# Mutating a minibinder against Branchiostoma lanceolatum DHRS7

The binder covered a largely hydrophobic surface of DHRS7 from Branchiostoma lanceolatum, made up of an exposed strand and the helices on either side. The target sequence may represent only part of the protein.

Target: MPDLKEKVAIITGASSGIGRGTAVEFAQLGAHLALTGRNQEKLQATAKACVEAGTPQDKILLVTGDICDEQLQKNLVEQTVQKFGRVDVLVMTLS

Starting binder, 86 residues: PPPPKKVAKSFIKFPPKPVQEFEEVEVDEDDAVVYLLSRKGGKFVLRKIKVKKPKHPPPAGGVNDDEDEEYYRKIGRKLIRLILEQ

Here is the predicted structure of the unmutated complex.
């Protein structure tokens, strides 16, 4: 049975839409998640949905901010590597 | 023996830069692009995926986020399939 256990995914736009739906699907398969989005409350709601789908809260990193901001980009990658030790997948949406 | 390190800090860009050429498709205002960067055979591979955005008219019938949520979840499942098949 293929799954995403032990995989680390960074997902942008995770507050809603494609990013949120993707985060929940990844969580069902056991992925560890670094989620970013501009709206903290919506991002926290996505994290709750991921916990309910099967990824423990301590395996979810939230970084609120604008992905176009270079400082946010650096913080996101740095914190992801610091917390999980790896990055296997990046999902980024552009409209 | 310990596995190879899988840290890719210097390779991760926002938006990601292509390391392979893919055929570009036309994108209009009803479309979104998803970049998927994942490992294949020990290397990161970039995939550029065009998807349709759900339309959100304020219809009298009360079309709601539940139908959109299932659509977004389907996109997520497609991304998973691509990751797992390589």
């Amino acid at each position: 049975m293929p799954d995403l256990k032990e995989k680390v995914a960074i997902i942008t736009g995770a507050s809603s839409g494609i990013g949120r739906g993707t985060a929940v699907e990844f969580a069902q398969l056991g992925a560890h998640l670094a989620l970013t989005g501009r709206n903290q409350e919506k991002l926290q709601a996505t994290a709750k949905a991921c916990v309910e789908a099967g990824t423990p809260q301590d395996k979810i990193l939230l970084v609120t901010g604008d992905i176009c901001d270079e400082q946010l980009q650096k913080n996101l990658v740095e914190q992801t590597v610091q917390k999980f030790g790896r990055v296997d997948v990046l999902v980024m949406t552009l409209s | 023996p310990p596995p190879p390190k899988k840290v890719a800090k210097s390779f991760i860009k926002f938006p990601p830069k292509p390391v392979q050429e893919f055929e570009e498709v036309e994108v209009d205002e009803d479309d979104a692009v998803v970049y998927l960067l994942s490992r294949k055979g020990g290397k990161f591979v970039l995939r550029k995926i065009k998807v349709k955005k759900p339309k959100h008219p304020p219809p009298a019938g009360g079309v709601n986020d539940d139908e959109d949520e299932e659509y977004y979840r389907k996109i997520g499942r497609k991304l998973i399939r691509l990751i797992l098949e390589q």

All structures and outcomes here were computed, with binding judged from models of the complex rather than measured.

At the start, the binder's first strand paired with the backbone of target L90, M92 and L94. Its first helix reached target I67, Q73, V81 and V87, while its second lay along the target helix bearing I18, E25 and F26. Each candidate was built on and compared with the baseline, the best design so far. Below, target residues are labelled as such, and all others belong to the binder.

## Candidate 1: P15W/Y72Q/R73K

P15, in the first helix, grazed target M92. In the second helix, Y72 covered target G17 and I18, while R73 lay against target G21 and V24, salt-bridged target E25 and hydrogen-bonded to target Q28. The candidate ranked level with the start, which remained the baseline.

W15 reached target V87, V89 and L90, Q72 kept the tyrosine's partners, and K73 touched only target E25. New packing may have offset the lost polar bonds.

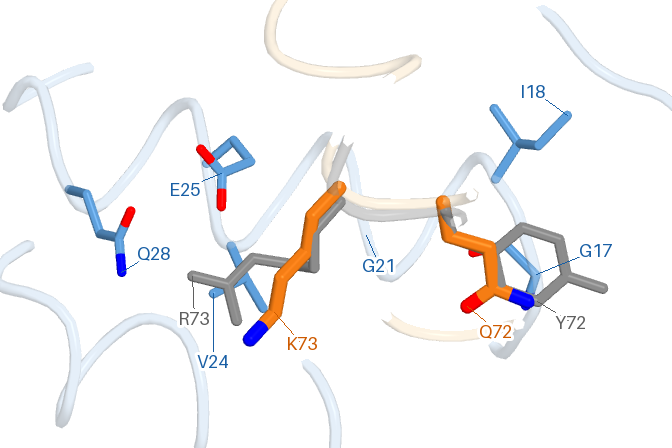
Y72Q/R73K near target G17, I18, E25 and Q28, with old side chains gray, new ones orange and target residues blue. Each close-up shows one of several predicted models, with close polar atoms joined by dashes; some don't hold up in repeat predictions, and the text doesn't count them.

## Candidate 2: V7I/P15I/P16R

Along the first helix, V7 rested on target V81, P15 grazed target M92, and P16 brushed target L90 and M92. The mutations were predicted to improve binding and entered the baseline.

I15 settled among target I67, Q73, L90 and M92. I7 stayed on target V81, and R16 skimmed target E70 and Q73. F11 gained target V87, and I12 gained target K74 and V77. Replacing both prolines probably steadied the helix while isoleucine filled a mostly nonpolar patch, although no mutation was isolated.

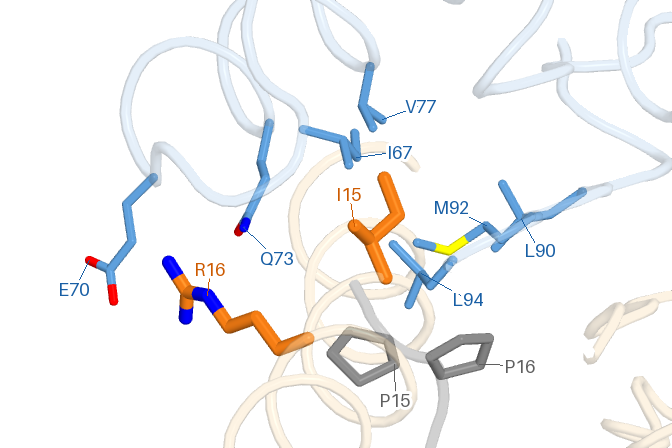
P15I/P16R beside target I67, E70, Q73, L90 and M92.

## Candidate 3: V19Q/L37F/L84N

V19, in the first helix, touched target C68. Strand residue L37 met target L90 through packing and a backbone hydrogen bond, and L84, in the second helix, touched target P2. This candidate ranked worse and was dropped.

Q19 hydrogen-bonded to target Q73 and the backbone of target I67, N84 bonded to the backbone of target D3, and F37 preserved the leucine's contacts. The new bonds may not have repaid the cost of stripping water from two amides.

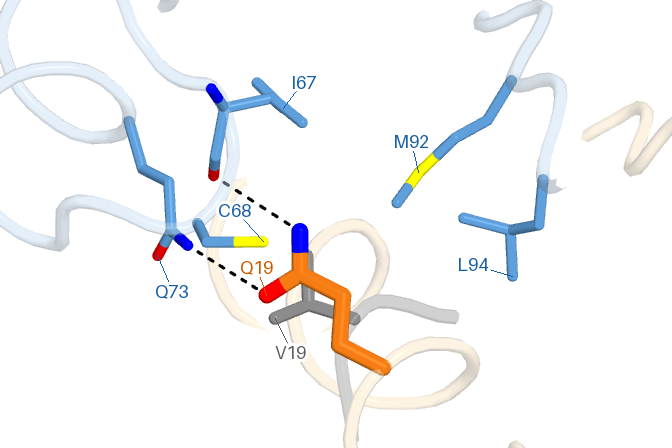
V19Q with target I67, C68, Q73 and M92.

## Candidate 4: I7L/V34I/L37F

I7 sat against target V81. On the strand, V34 contacted target I18 and T93, and L37 paired with target L90. Predicted binding was essentially unchanged, so the baseline stood.

All three replacements kept those partners and L7 added target R86, while L79 lost target V91. These sites apparently had room for similar hydrophobic residues.

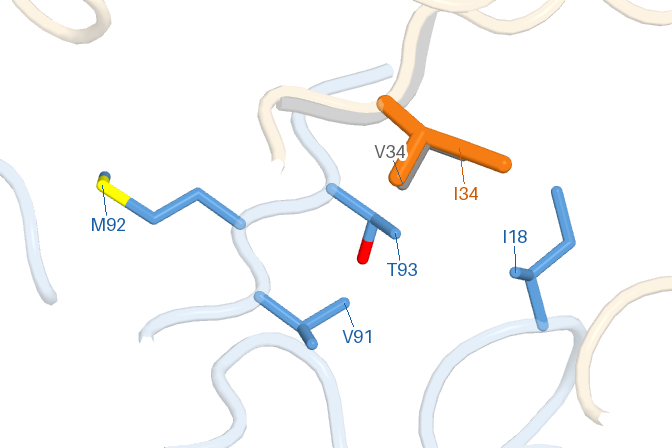
V34I among target I18, V91, M92 and T93.

## Candidate 5: L37I/L79A/I80L

L37 paired with target L90. In the second helix, L79 leaned on target V91, and I80 on target E25, F26 and L29. The calculation strongly disfavored this set, which was discarded.

I37 kept its pairing, A79 had no stable contact, and L80 added target L4. The binder shifted, separating F11 and I12 from target V87, K74 and V77. Shrinking one helix residue while reshaping its neighbor may have upset the fit, but the individual effects were unresolved.

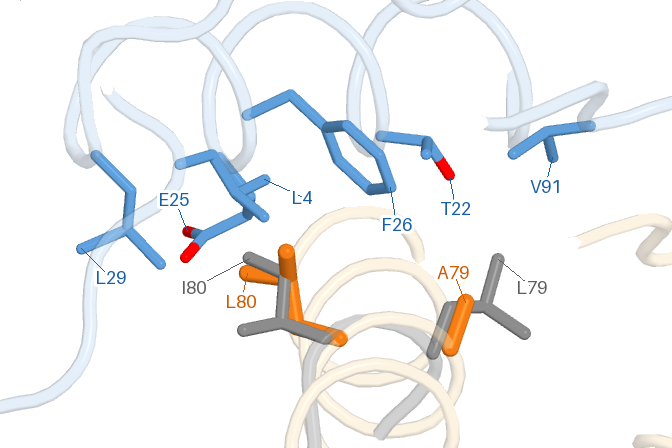
L79A/I80L with target L4, E25, F26, L29 and V91.

## Candidate 6: I7V/F44Y

I7 touched target V81, and F44, on the second strand, lay against target D88. By the model, the candidate was less likely to bind, and it was not kept.

V7 moved to target I67, M92 and L94, while Y44 only skimmed target V87 and D88. F11 and I12 again lost contacts. Repositioning of the first helix plausibly explained the decline, though either mutation could have caused it.

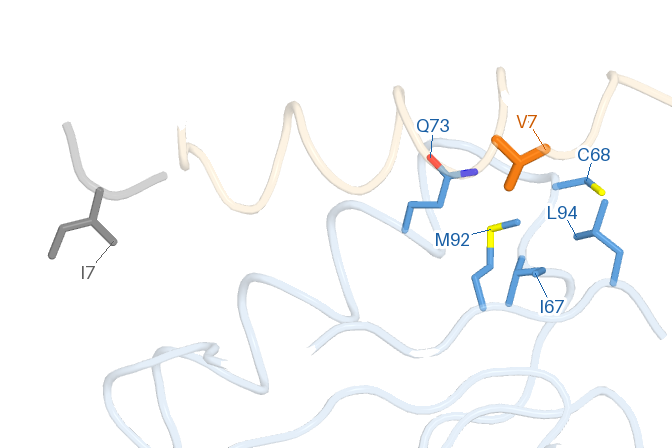
I7V near target I67, M92 and L94, with the old binder laid onto the new pose.

## Candidate 7: P18I/F22H

Further along the first helix, P18 contacted target M92, and F22 covered target L94 and S95. The pair ranked better and joined V7I/P15I/P16R in the baseline.

I18 still touched target M92, H22 retained only target L94, and I7 gained target V87. These contacts did little to explain the gain. Removing another proline may have helped by restoring a backbone amide hydrogen to the helix, but the effect of F22H could not be separated.

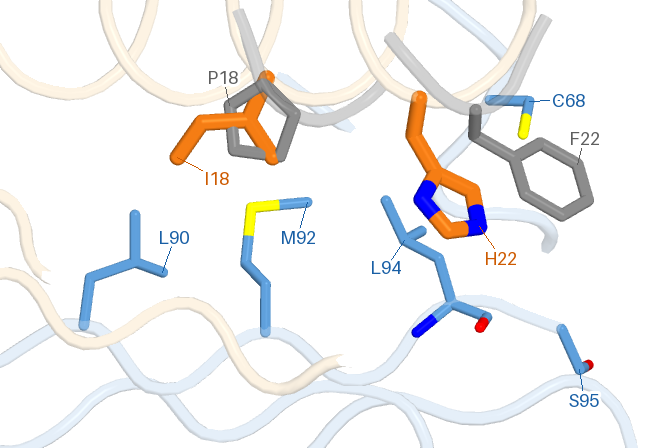
P18I/F22H beside target M92, L94 and S95.

## Candidate 8: Y35F/R73K

Strand residue Y35 paired with the backbone of target M92 and touched target L94. R73 engaged target G21, E25 and Q28. The calculation showed no clear preference, leaving the baseline in place.

F35 kept the pairing but lost target L94. K73 touched target E25 without arginine's salt bridge or hydrogen bond, suggesting that those bonds contributed little.

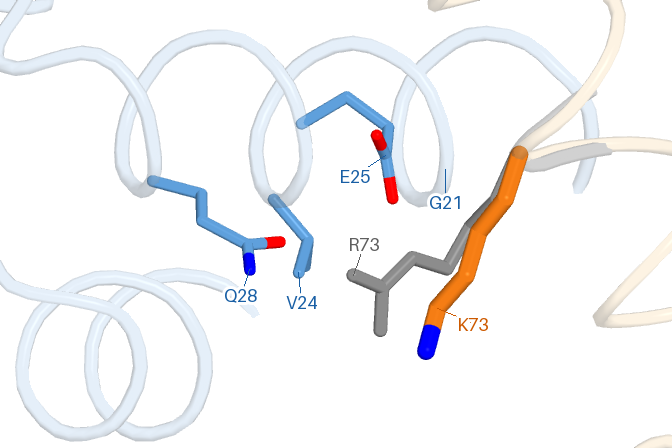
R73K with target G21, V24, E25 and Q28.

## Candidate 9: F11P/L37F/Y72I

F11, in the first helix, nestled against target V77, V87 and L90. L37 paired with target L90, and Y72 covered target G17 and I18. The mutations were predicted to impair binding and were rejected.

P11 no longer reached target L90, F37 kept its contacts, and I72 added target G21. Proline was the likeliest cause, since it removes an aromatic ring and can distort a helix, and the other two positions had already tolerated changes.

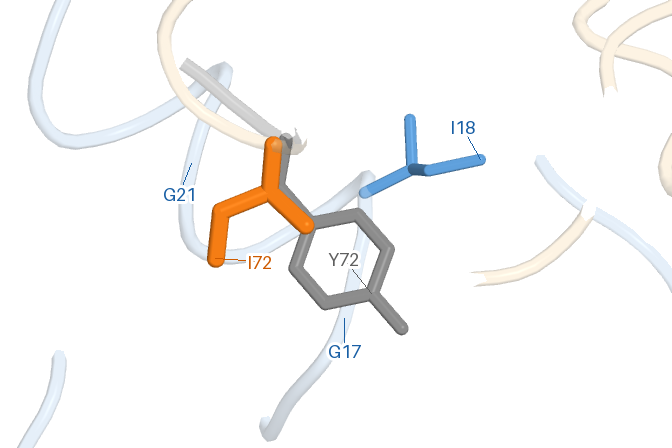
Y72I over target G17, I18 and G21.

## Candidate 10: Y35F/R39L

On the first strand, Y35 met target M92 and L94, while R39 brushed target D88. The ranking hardly moved, and neither mutation was retained.

F35 again lost target L94. L39 lay against target D88 and formed a backbone hydrogen bond with it, so extending the strand pairing seemed to bring little net benefit.

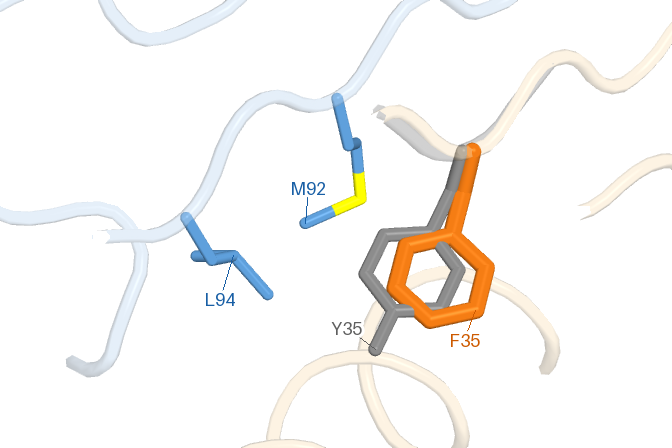
Y35F beside target M92 and L94.

## Candidate 11: F44L/E69N

F44 rested on target D88, whereas E69, in the second helix, had no lasting contact in this baseline. The candidate was about as likely to bind, by the model, and the baseline stayed.

Neither L44 nor N69 held a steady contact with the target, which suggested that both positions were peripheral.

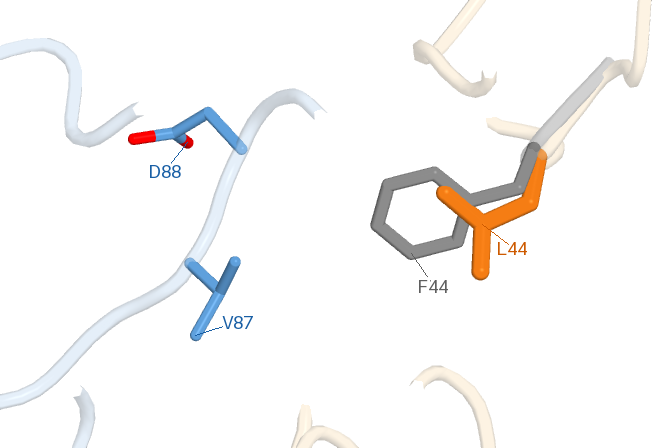
F44L near target V87 and D88.

## Candidate 12: Y35F/L37Y/Y72W

Y35 met target M92 and L94, L37 paired with target L90, and Y72 covered target G17 and I18. This combination ranked alongside the baseline without replacing it.

F35 and Y37 preserved the backbone bonds, and W72 covered the same patch, although I75 lost target I18. Larger rings appeared to fit without offering an advantage.

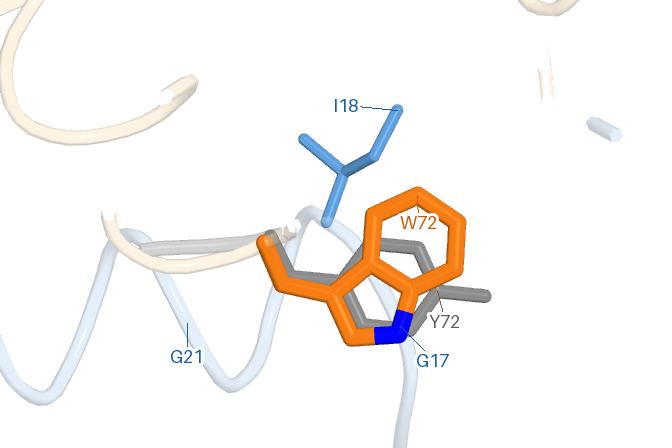
Y72W over target G17, I18 and G21.

## Candidate 13: P4V/L79E

P4, early in the first helix, lightly touched target V81 and G85, and L79 contacted target V91. The calculation was indifferent to the pair, which was set aside.

V4 rested on target V81, and E79 hydrogen-bonded to target T22. Unlike alanine, glutamate could reach an alternative partner, perhaps compensating for the lost hydrophobic contact.

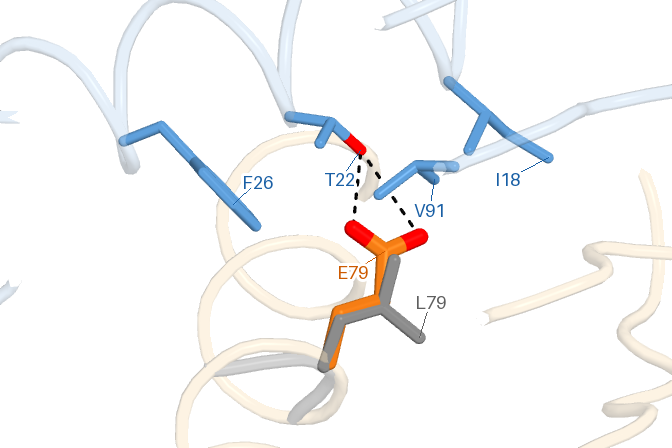
L79E among target I18, T22, F26 and V91.

## Candidate 14: R39M/I75V

R39 grazed target D88, and I75, in the second helix, touched target I18. No appreciable change in binding was predicted, and the baseline held.

M39 remained marginal and V75 still reached target I18, so isoleucine's extra carbon seemed dispensable.

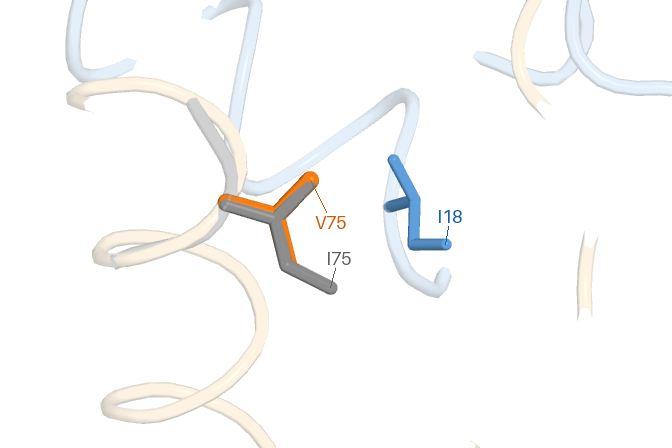
I75V against target I18.

## Candidate 15: P1G/I75V

P1, at the binder's tip, had no stable target contact, while I75 sat on target I18. This candidate ranked about the same and was not adopted.

G1 found no steady partner and V75 kept its contact, again suggesting that valine sufficed there.

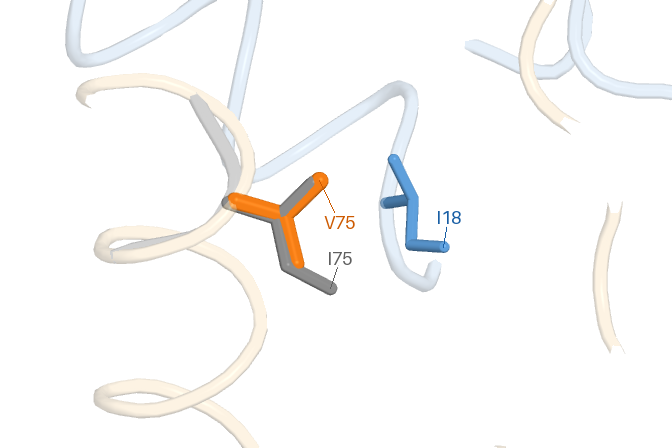
I75V next to target I18.

## Candidate 16: Y35V/R77E/I83Y

Y35 met target M92 and L94. In the second helix, R77 salt-bridged target E25, and I83 touched target F26 and V89. The set was neither favored nor disfavored by the calculation, so the baseline remained.

V35 kept the backbone bond, E77 scarcely reached target E25, and Y83 exchanged target F26 for target L4. V33 gained a backbone bond with target L94. Either the salt bridge mattered little or such gains masked its loss.

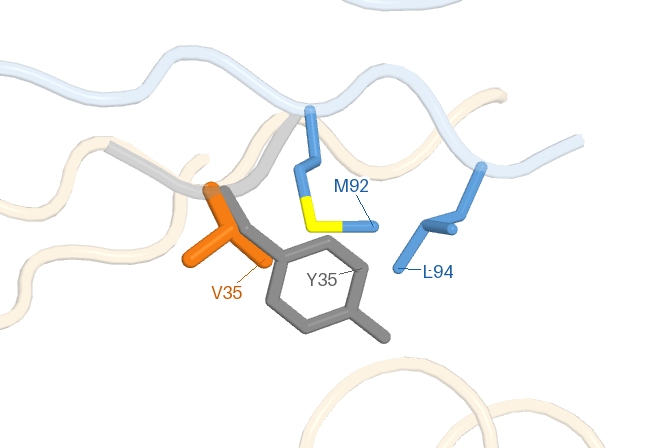
Y35V beside target M92 and L94.

## Candidate 17: R16L/Y35D

R16 skimmed target E70 and Q73, and Y35 met target M92 and L94. Predicted binding stayed level, and the mutations were not carried forward.

L16 settled against target E70, while D35 lost target L94 but still paired with target M92. Position 35 probably tolerated such varied residues because it worked mainly through its backbone.

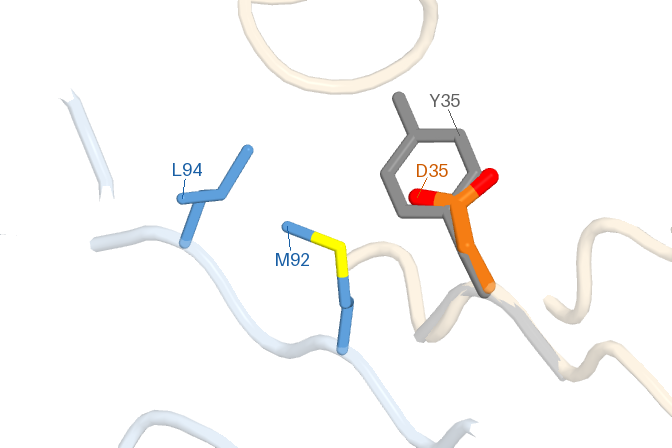
Y35D beside target M92 and L94.

## Final design: V7I/P15I/P16R/P18I/F22H

Candidate 7 was the best overall. It ranked far better than the start, its interface was predicted with confidence, and all five mutations lay in the first helix.

Final binder: PPPPKKIAKSFIKFIRKIVQEHEEVEVDEDDAVVYLLSRKGGKFVLRKIKVKKPKHPPPAGGVNDDEDEEYYRKIGRKLIRLILEQ

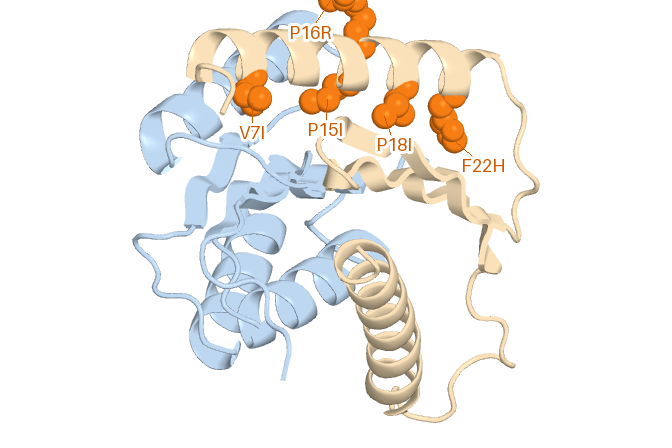
The final complex, with the target pale blue, the binder pale orange and side chains that differ from the start as orange spheres.

The predictions favored a first helix with fewer internal prolines and a hydrophobic face. I7, F11 and I12 covered the area around target V77 and V87, I15 and I18 met target M92 and its surroundings, and V19 touched target C68. Isoleucine at 15 accompanied a gain whereas tryptophan did not, though every preference here was inferred from combined mutations.

On the first strand, backbone pairing from positions 35 and 37 to target M92 and L90 persisted across varied side chains. The second helix placed Y72 and I75 on target I18, and I80 and I83 on target F26. Its salt bridges to target E25 could each be lost without a clear penalty.

The predictions argued against proline at binder position 11, paired amides at 19 and 84, I7V/F44Y, and above all L37I/L79A/I80L. Overall, they favored keeping both helices seated through nonpolar packing over adding hydrogen bonds.